Editing a nanobody against a Bacteroidales thioredoxin

Our target is the thiol reductase thioredoxin from Bacteroidales: MESSIKFTPESWEHFVTQNDAVLLYLYNTGCDICNTLRPKVKALVEQKFPKIKLVIINATDNLEFAAQIRMLSVPGIILYMEGKEMFRANGLIALSDFELKIRRPYEMMFE

Our starting nanobody, numbered sequentially rather than by an antibody scheme, is: QVQLQESGGGLVQAGGSLRLSCAASGNINGNDAKGWYRQAPGKEREFVAAITGGGTAAYADSVKGRFTISRDNAKNTVYLQMNSLKPEDTAVYYCASSQPDYWGQGTQVTVSS

Co-folded model of the target and the binder:
């Protein structure tokens, strides 16, 4: 269950270094935009970027983690590849712009 | 443009208190969270406290029980009440927005022994 995962800064660093590509999606239950965008991000990853591991975390239940990575607003999205942050975004993001930001790093790594 | 302005720093004796303020202006998202971070000379910037738009707070272990973060959304202002100050709390304190490039200019807090 994605919503019950708890990370410390150390366990998160370990997790992103153990996986080729990780997309972090931060939300909370009081964020209507997050709840609308969440299934669309999931579908995008599953359909177009299947080698990315999607991690979905409730930021309110993980406020210290969110603060440590400096992603205090939701929705928050961070792409990691080979343990390194490639880009991040928060707030109102058009999904097509987001797809474009994932596509180039993804193609460089997996194609 | 988003501007963050910290104030309330100064020199205080150990055991004393200070209240920092962070006033935000410009195009601030009403749901955005804010945080306080600090940097002592020769050290990396570290997390101190954060507060959501709804008022839920989190603290670094080193300040729990001594520091309190709060917000007044009508004034677009976040506060850090710092009690029982110790010399190791000496640092420049920065207010940060959730968006990556928004830091305040910092306010110096110096705690004398």
């Amino acid at each position: 269950m994605e919503s019950s995962i708890k990370f410390t800064p150390e366990s998160w660093e370990h997790f992103v270094t153990q996986n080729d590509a990780v997309l972090l999606y931060l939300y909370n239950t009081g964020c209507d935009i997050c709840n609308t965008l969440r299934p669309k991000v999931k579908a995008l990853v599953e359909q177009k970027f299947p080698k990315i591991k999607l991690v979905i975390i409730n930021a309110t239940d993980n406020l210290e983690f969110a603060a440590q990575i400096r992603m205090l607003s939701v929705p928050g999205i961070i792409l990691y590849m080979e343990g390194k942050e490639m880009f991040r975004a928060n707030g109102l993001i058009a999904l097509s712009d987001f797809e474009l930001k994932i596509r180039r790093p993804y193609e460089m790594m997996f194609e | 443009q988003v501007q963050l302005q910290e104030s309330g720093g100064g020199l205080v004796q150990a055991g004393g208190s200070l209240r920092l303020s962070c006033a935000a202006s410009g195009n601030i998202n009403g749901n955005d969270a804010k945080g306080w971070y600090r940097q002592a000379p020769g050290k990396e910037r570290e997390f101190v406290a954060a507060i959501t738009g709804g008022g839920t707070a989190a603290y670094a272990d080193s300040v729990k029980g001594r520091f309190t973060i709060s917000r007044d959304n009508a004034k677009n202002t976040v506060y850090l009440q710092m009690n029982s100050l110790k010399p190791e709390d000496t640092a420049v304190y920065y207010c940060a927005s959730s968006q990556p490039d928004y830091w305040g200019q910092g306010t110096q807090v110096t705690v004398s022994s």

Every complex we discuss is a model, and every binding outcome is a prediction drawn from those models, not a measurement.

We begin with T52I, in CDR2, which scores level with the parent, our best design so far. Threonine rests against the target's L63, and so does isoleucine. Trading a hydroxyl for more hydrocarbon brings no new partner, and we keep the starting design.

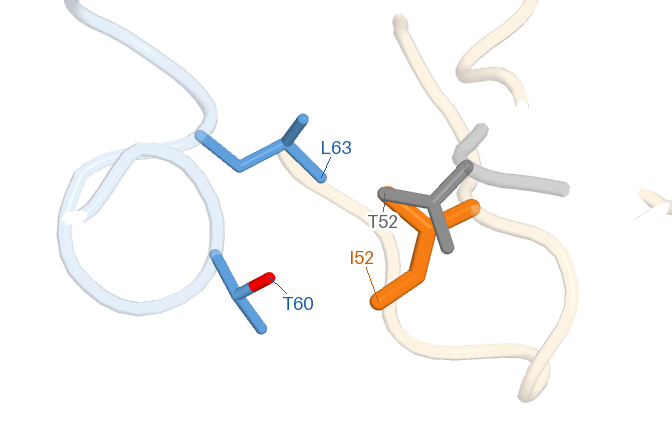
T52I near the target's T60 and L63, with the old side chain in gray, the new one in orange and target residues in blue. Here and below, any dashes link polar atoms that lie close in one sampled model; the text counts only contacts that most of the models share.

Next is A57T, also in CDR2, and predicted binding is essentially unchanged. Alanine and threonine both only graze the target's L63, so this position seems to lie at the margin of the interface.

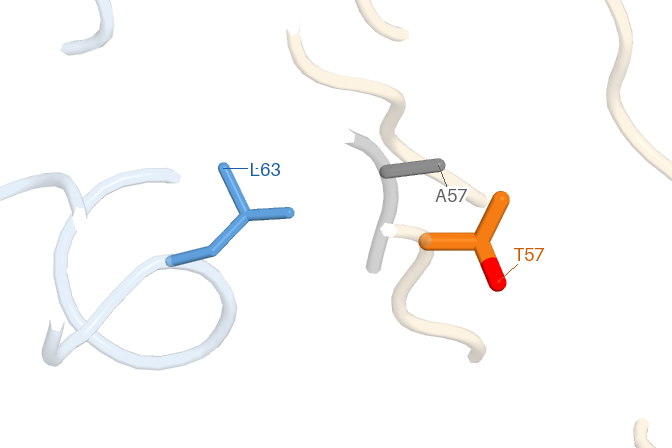
A57T beside the target's L63.

The pair T56V/A58V also scores alongside the parent. Position 56 still brushes the target's L63, and position 58 still lies against L63 and E64. Elsewhere, the binder's A33 gains a backbone hydrogen bond to the target's S73, while its T52 loses contact with L63. Those changes may offset each other.

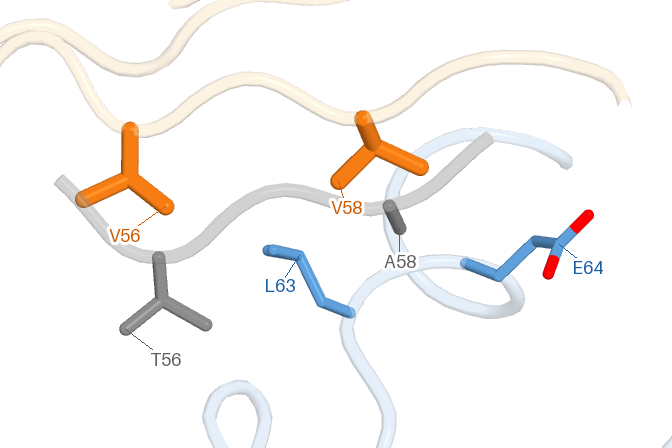
T56V/A58V with the target's L63 and E64.

T56S, on its own, makes no appreciable difference to the prediction. Serine skims the target's L63 just as threonine does, so the missing methyl group appears to matter little.

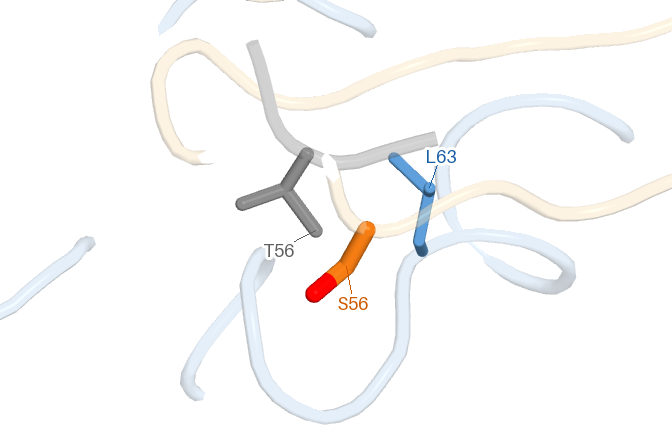
T56S next to the target's L63.

Now we move to CDR3 with S98G, and this candidate is predicted to bind far more tightly. Serine sits against the target's L72 and hydrogen-bonds to S73, whereas glycine makes only glancing contact with L72, S73 and N90. So why would giving up a hydrogen bond help?

Look at the rest of the binder. In CDR1, D32 now meets the target's S73, and A33 forms a backbone-to-backbone hydrogen bond with L72. In CDR2, T56 reaches the target's T60. My inference is that removing the side chain lets the binder settle closer to the target loop. S98G becomes the parent.

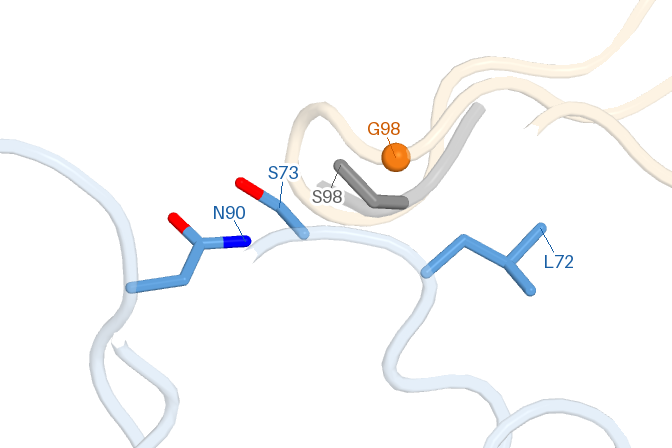
S98G with the target's L72, S73 and N90.

G98A scores far below that parent. The added methyl presses on the target's L72 and S73, and the contacts just gained by the binder's D32, A33 and T56 all disappear. Even one carbon seems enough to prop the surfaces apart.

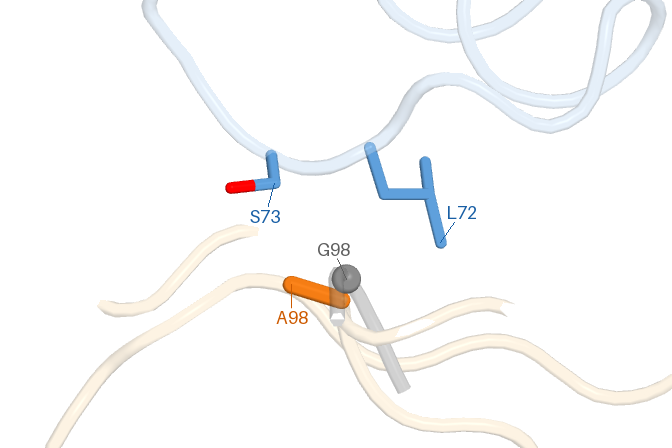
G98A beside the target's L72 and S73.

With G30R, in CDR1, the prediction stays about where it is. Neither glycine nor the long, charged arginine makes a lasting contact with the target, so we keep the parent.

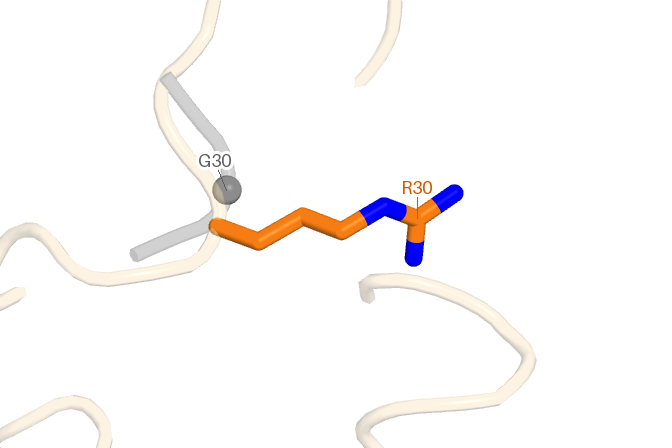
G30R, with no target residue close enough to draw.

Two positions along, D32A is predicted to bind more weakly. Aspartate lies against the target's S73, but alanine has no stable partner, and the binder's T56 also loses the target's T60. A polar side chain able to reach that serine apparently helps seat the binder.

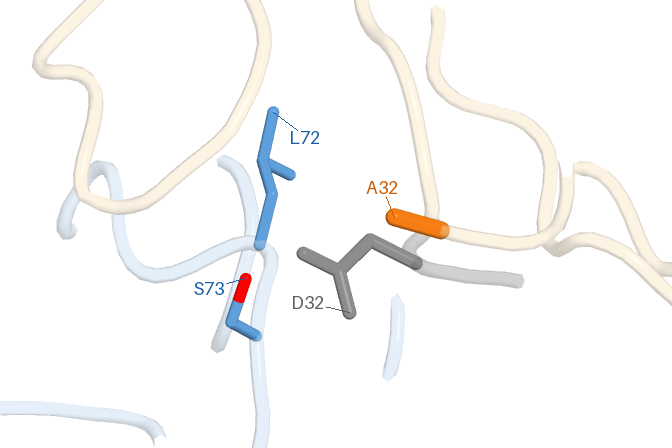
D32A near the target's L72 and S73.

The candidate D32G/A50P scores below the parent. Glycine loses the target's S73, while proline, in CDR2, adds the target's A67 to the L63 contact that alanine makes. The binder's K64 gains a salt bridge with the target's E64, and its G98 and Q99 pick up contacts with S73. However, the backbone bond from the binder's A33 to L72 goes, as does the contact from its T56 to T60. Losing the aspartate is a plausible cause, given D32A, but we cannot separate it from the proline.

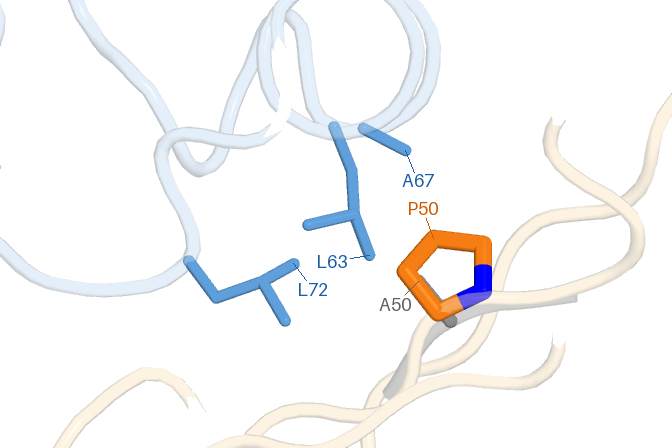
A50P, from the D32G/A50P candidate, with the target's L63, A67 and L72.

Back in CDR3, D101P is predicted to bind more tightly. Aspartate has no persistent target contact here, and proline only brushes the target's R70. The more telling change is nearby, where the binder's Q99 gains a backbone hydrogen bond to the target's N90. Proline restricts the backbone, so it may hold the loop in a shape that suits this bond. We carry it forward, and the parent is now S98G/D101P.

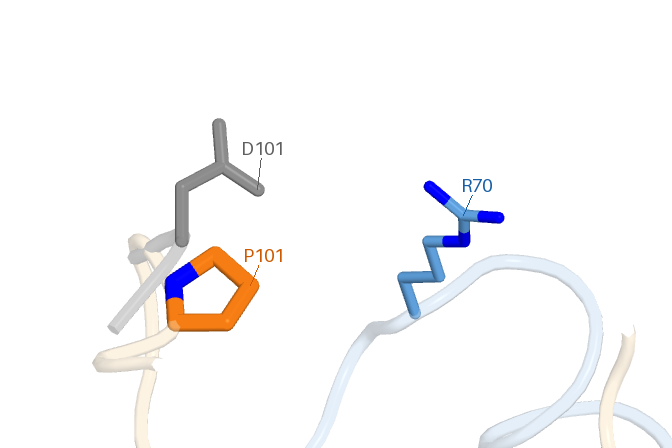
D101P beside the target's R70.

N29S, in CDR1, scores on a par with the new parent. Neither asparagine nor serine engages the target consistently, much as we saw at position 30.

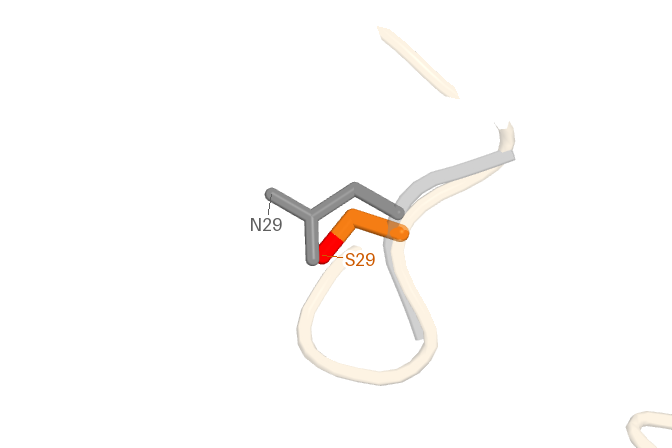
N29S, with no target residue within drawing range.

Then comes A57L/G98I, which scores far below the parent. Before the edits, the binder's A57 grazes the target's L63, and its G98 grazes L72 and S73. Afterward, the model cannot place the binder reliably, so we have no new contacts to read. I suspect the branched isoleucine, since even alanine is costly at 98, although the leucine is not tested alone.

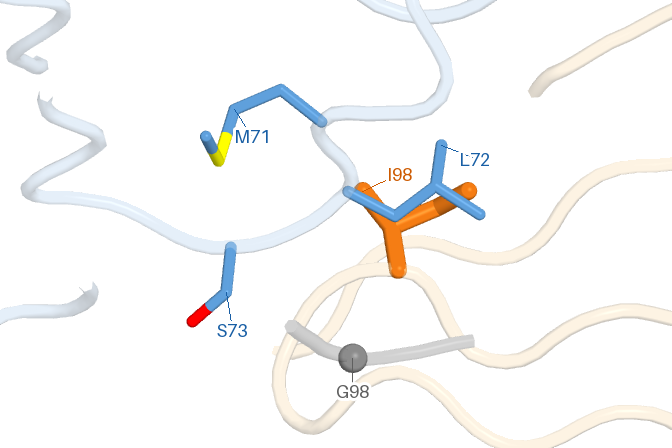
G98I, from the A57L/G98I candidate laid onto the parent's pose, with the target's M71, L72 and S73.

T52L leaves predicted binding much the same. Leucine keeps threonine's contact with the target's L63 and extends to T60, while the binder's N31 comes to rest against the target's C31. The contacts don't explain why those additions bring no gain, and the parent stands.

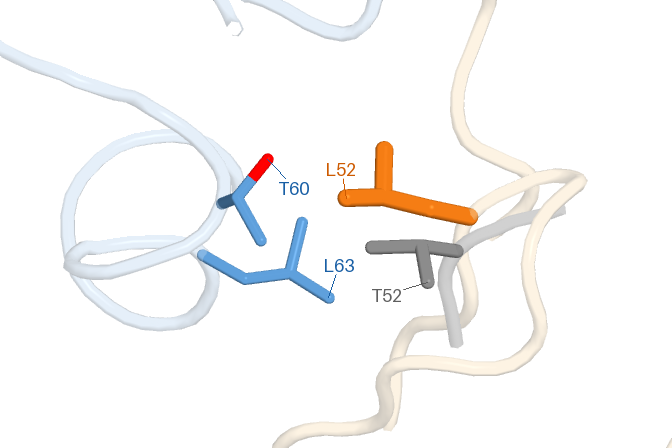
T52L with the target's T60 and L63.

At the base of CDR3, A96Y is predicted to bind more weakly. Alanine just reaches the target's L72. Tyrosine lies against both R70 and L72 and hydrogen-bonds to the R70 backbone, and the binder's Q99 gains contact with the target's S73. But notice the price in CDR1. D32, which in this parent both touches and hydrogen-bonds to S73, loses both interactions, and A33 loses its backbone bond with L72. The large ring probably pushes the target loop away from CDR1.

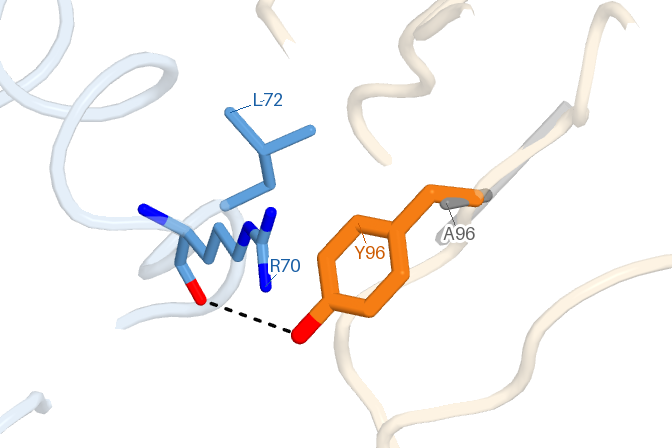
A96Y with the target's R70 and L72.

A96M also scores below the parent. Methionine covers the target's R70 and L72, yet the binder's D32 no longer nestles against S73, and its A33 again loses the bond with L72. A flexible chain and a rigid ring do similar damage, which suggests that the trouble is bulk.

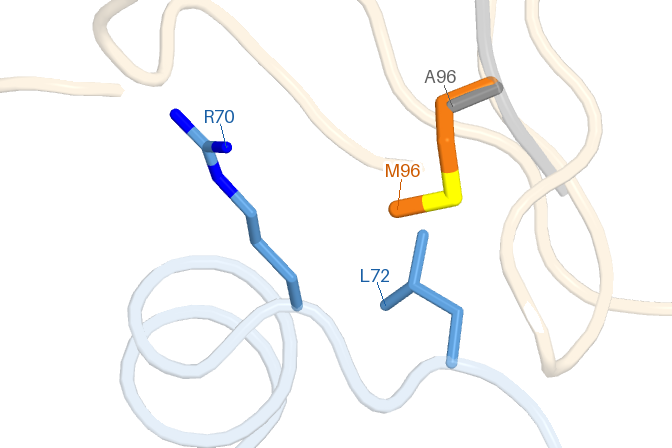
A96M with the target's R70 and L72.

Restoring the original serine with G98S gives a candidate predicted to bind far more weakly. Where glycine hardly meets the target, serine leans on L72, hydrogen-bonds to its backbone, and bonds through its own backbone to S73. The binder's P101 gains contact with S73 too. Even so, its D32 loses S73 and its A33 loses the backbone bond with L72. Good local contacts at 98 seem a poor exchange for that CDR1 grip.

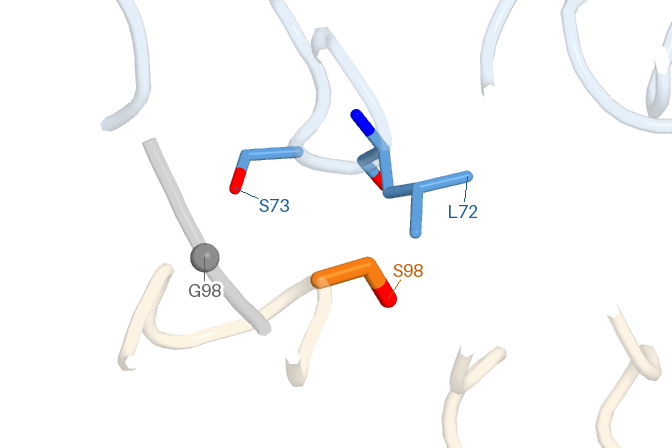
G98S beside the target's L72 and S73.

The pair D32A/Q99Y scores far below the parent. In CDR1, alanine gives up aspartate's hydrogen bond and close contact with the target's S73. In CDR3, glutamine lies against the target's M71 and N90, with a backbone bond to N90. Tyrosine touches both residues, spreads onto R88 and A89, and bonds to the R88 backbone instead. D32A is unfavorable alone in an earlier parent, so it is a likely contributor, but this pair cannot tell us what the tyrosine is worth.

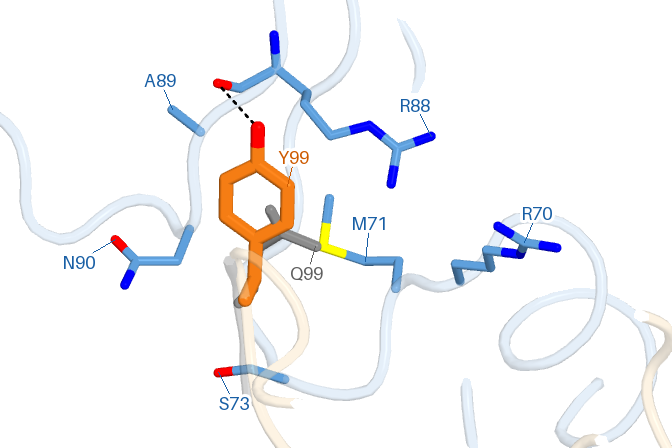
Q99Y, from the D32A/Q99Y candidate, with the target's R70, M71, S73, R88, A89 and N90.

Y59R, in CDR2, scores about even with the parent. You might expect arginine to pair with the target's acidic E64, but like tyrosine it only skims that residue, and no salt bridge appears.

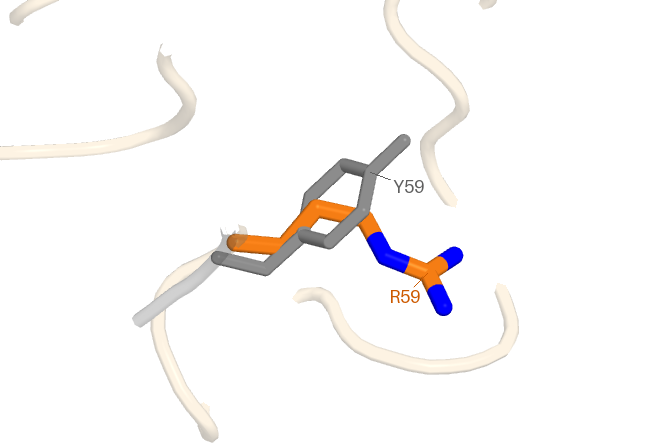
Y59R, with no target residue near enough to show.

Now consider A57T/Q99Y, which is predicted to bind more tightly than the parent. Threonine, like alanine, only grazes the target's L63. Tyrosine again extends glutamine's contacts with the target's M71 and N90 to R88 and A89, and replaces the bond to N90 with one to the R88 backbone. This time the binder's D32 is still there to hold S73.

A broad aromatic ring suits methionine and the hydrocarbon stem of arginine, and its hydroxyl offers a partner to exposed backbone. Since A57T alone is neutral in the starting design, tyrosine is the likelier source of the gain, though no candidate isolates it. We carry both edits forward.

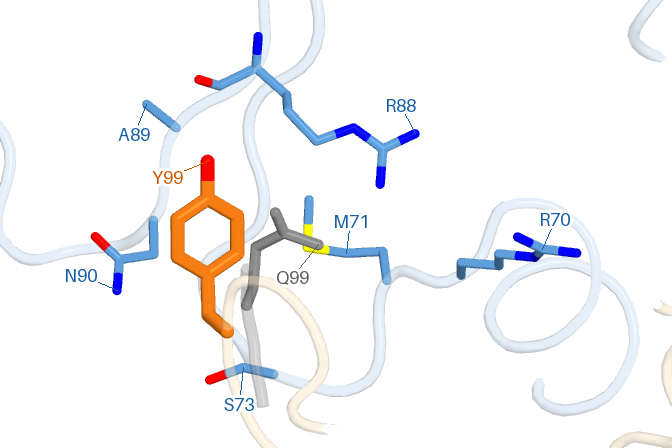
Q99Y, from the A57T/Q99Y candidate, with the target's R70, M71, S73, R88, A89 and N90.

That gives us the overall best design, A57T/S98G/Q99Y/D101P, which has a confidently modeled interface and is predicted to bind far more tightly than the starting nanobody. Its sequence is: QVQLQESGGGLVQAGGSLRLSCAASGNINGNDAKGWYRQAPGKEREFVAAITGGGTTAYADSVKGRFTISRDNAKNTVYLQMNSLKPEDTAVYYCASGYPPYWGQGTQVTVSS

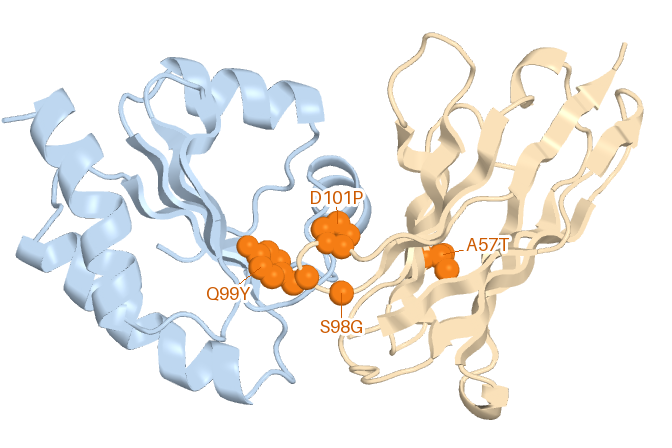
The whole final complex, with the target in pale blue, the binder in pale orange and side chains that differ from the start as orange spheres.

So what does this target want from a binder? Above all, the predictions favor a close approach to its loop from R70 to S73. That means glycine at binder position 98 and a small residue such as alanine at 96, leaving room for A33 to pair with the L72 backbone and for an aspartate at 32 to hydrogen-bond to S73. They also favor proline at 101 and, with D32 retained, probably tyrosine at 99 to cover the target's M71, R88, A89 and N90.

The framework supplies aromatic contacts that no edit tests. The binder's F47 lies across the target's E64, A67 and Q68, its Y37 bonds to the A67 backbone, and both Y37 and W103 rest against R70. In CDR2, A50, T52 and A58 surround the target's L63, where more hydrophobic replacements at 52 and 58 bring no predicted gain. Positions 29, 30 and 59 seem indifferent to the edits tried.

The things to avoid, according to these models, are a side chain at 98, bulk at 96 and the loss of D32. When an edit adds contacts of its own, always ask whether it costs CDR1 its hold on the target's L72 and S73.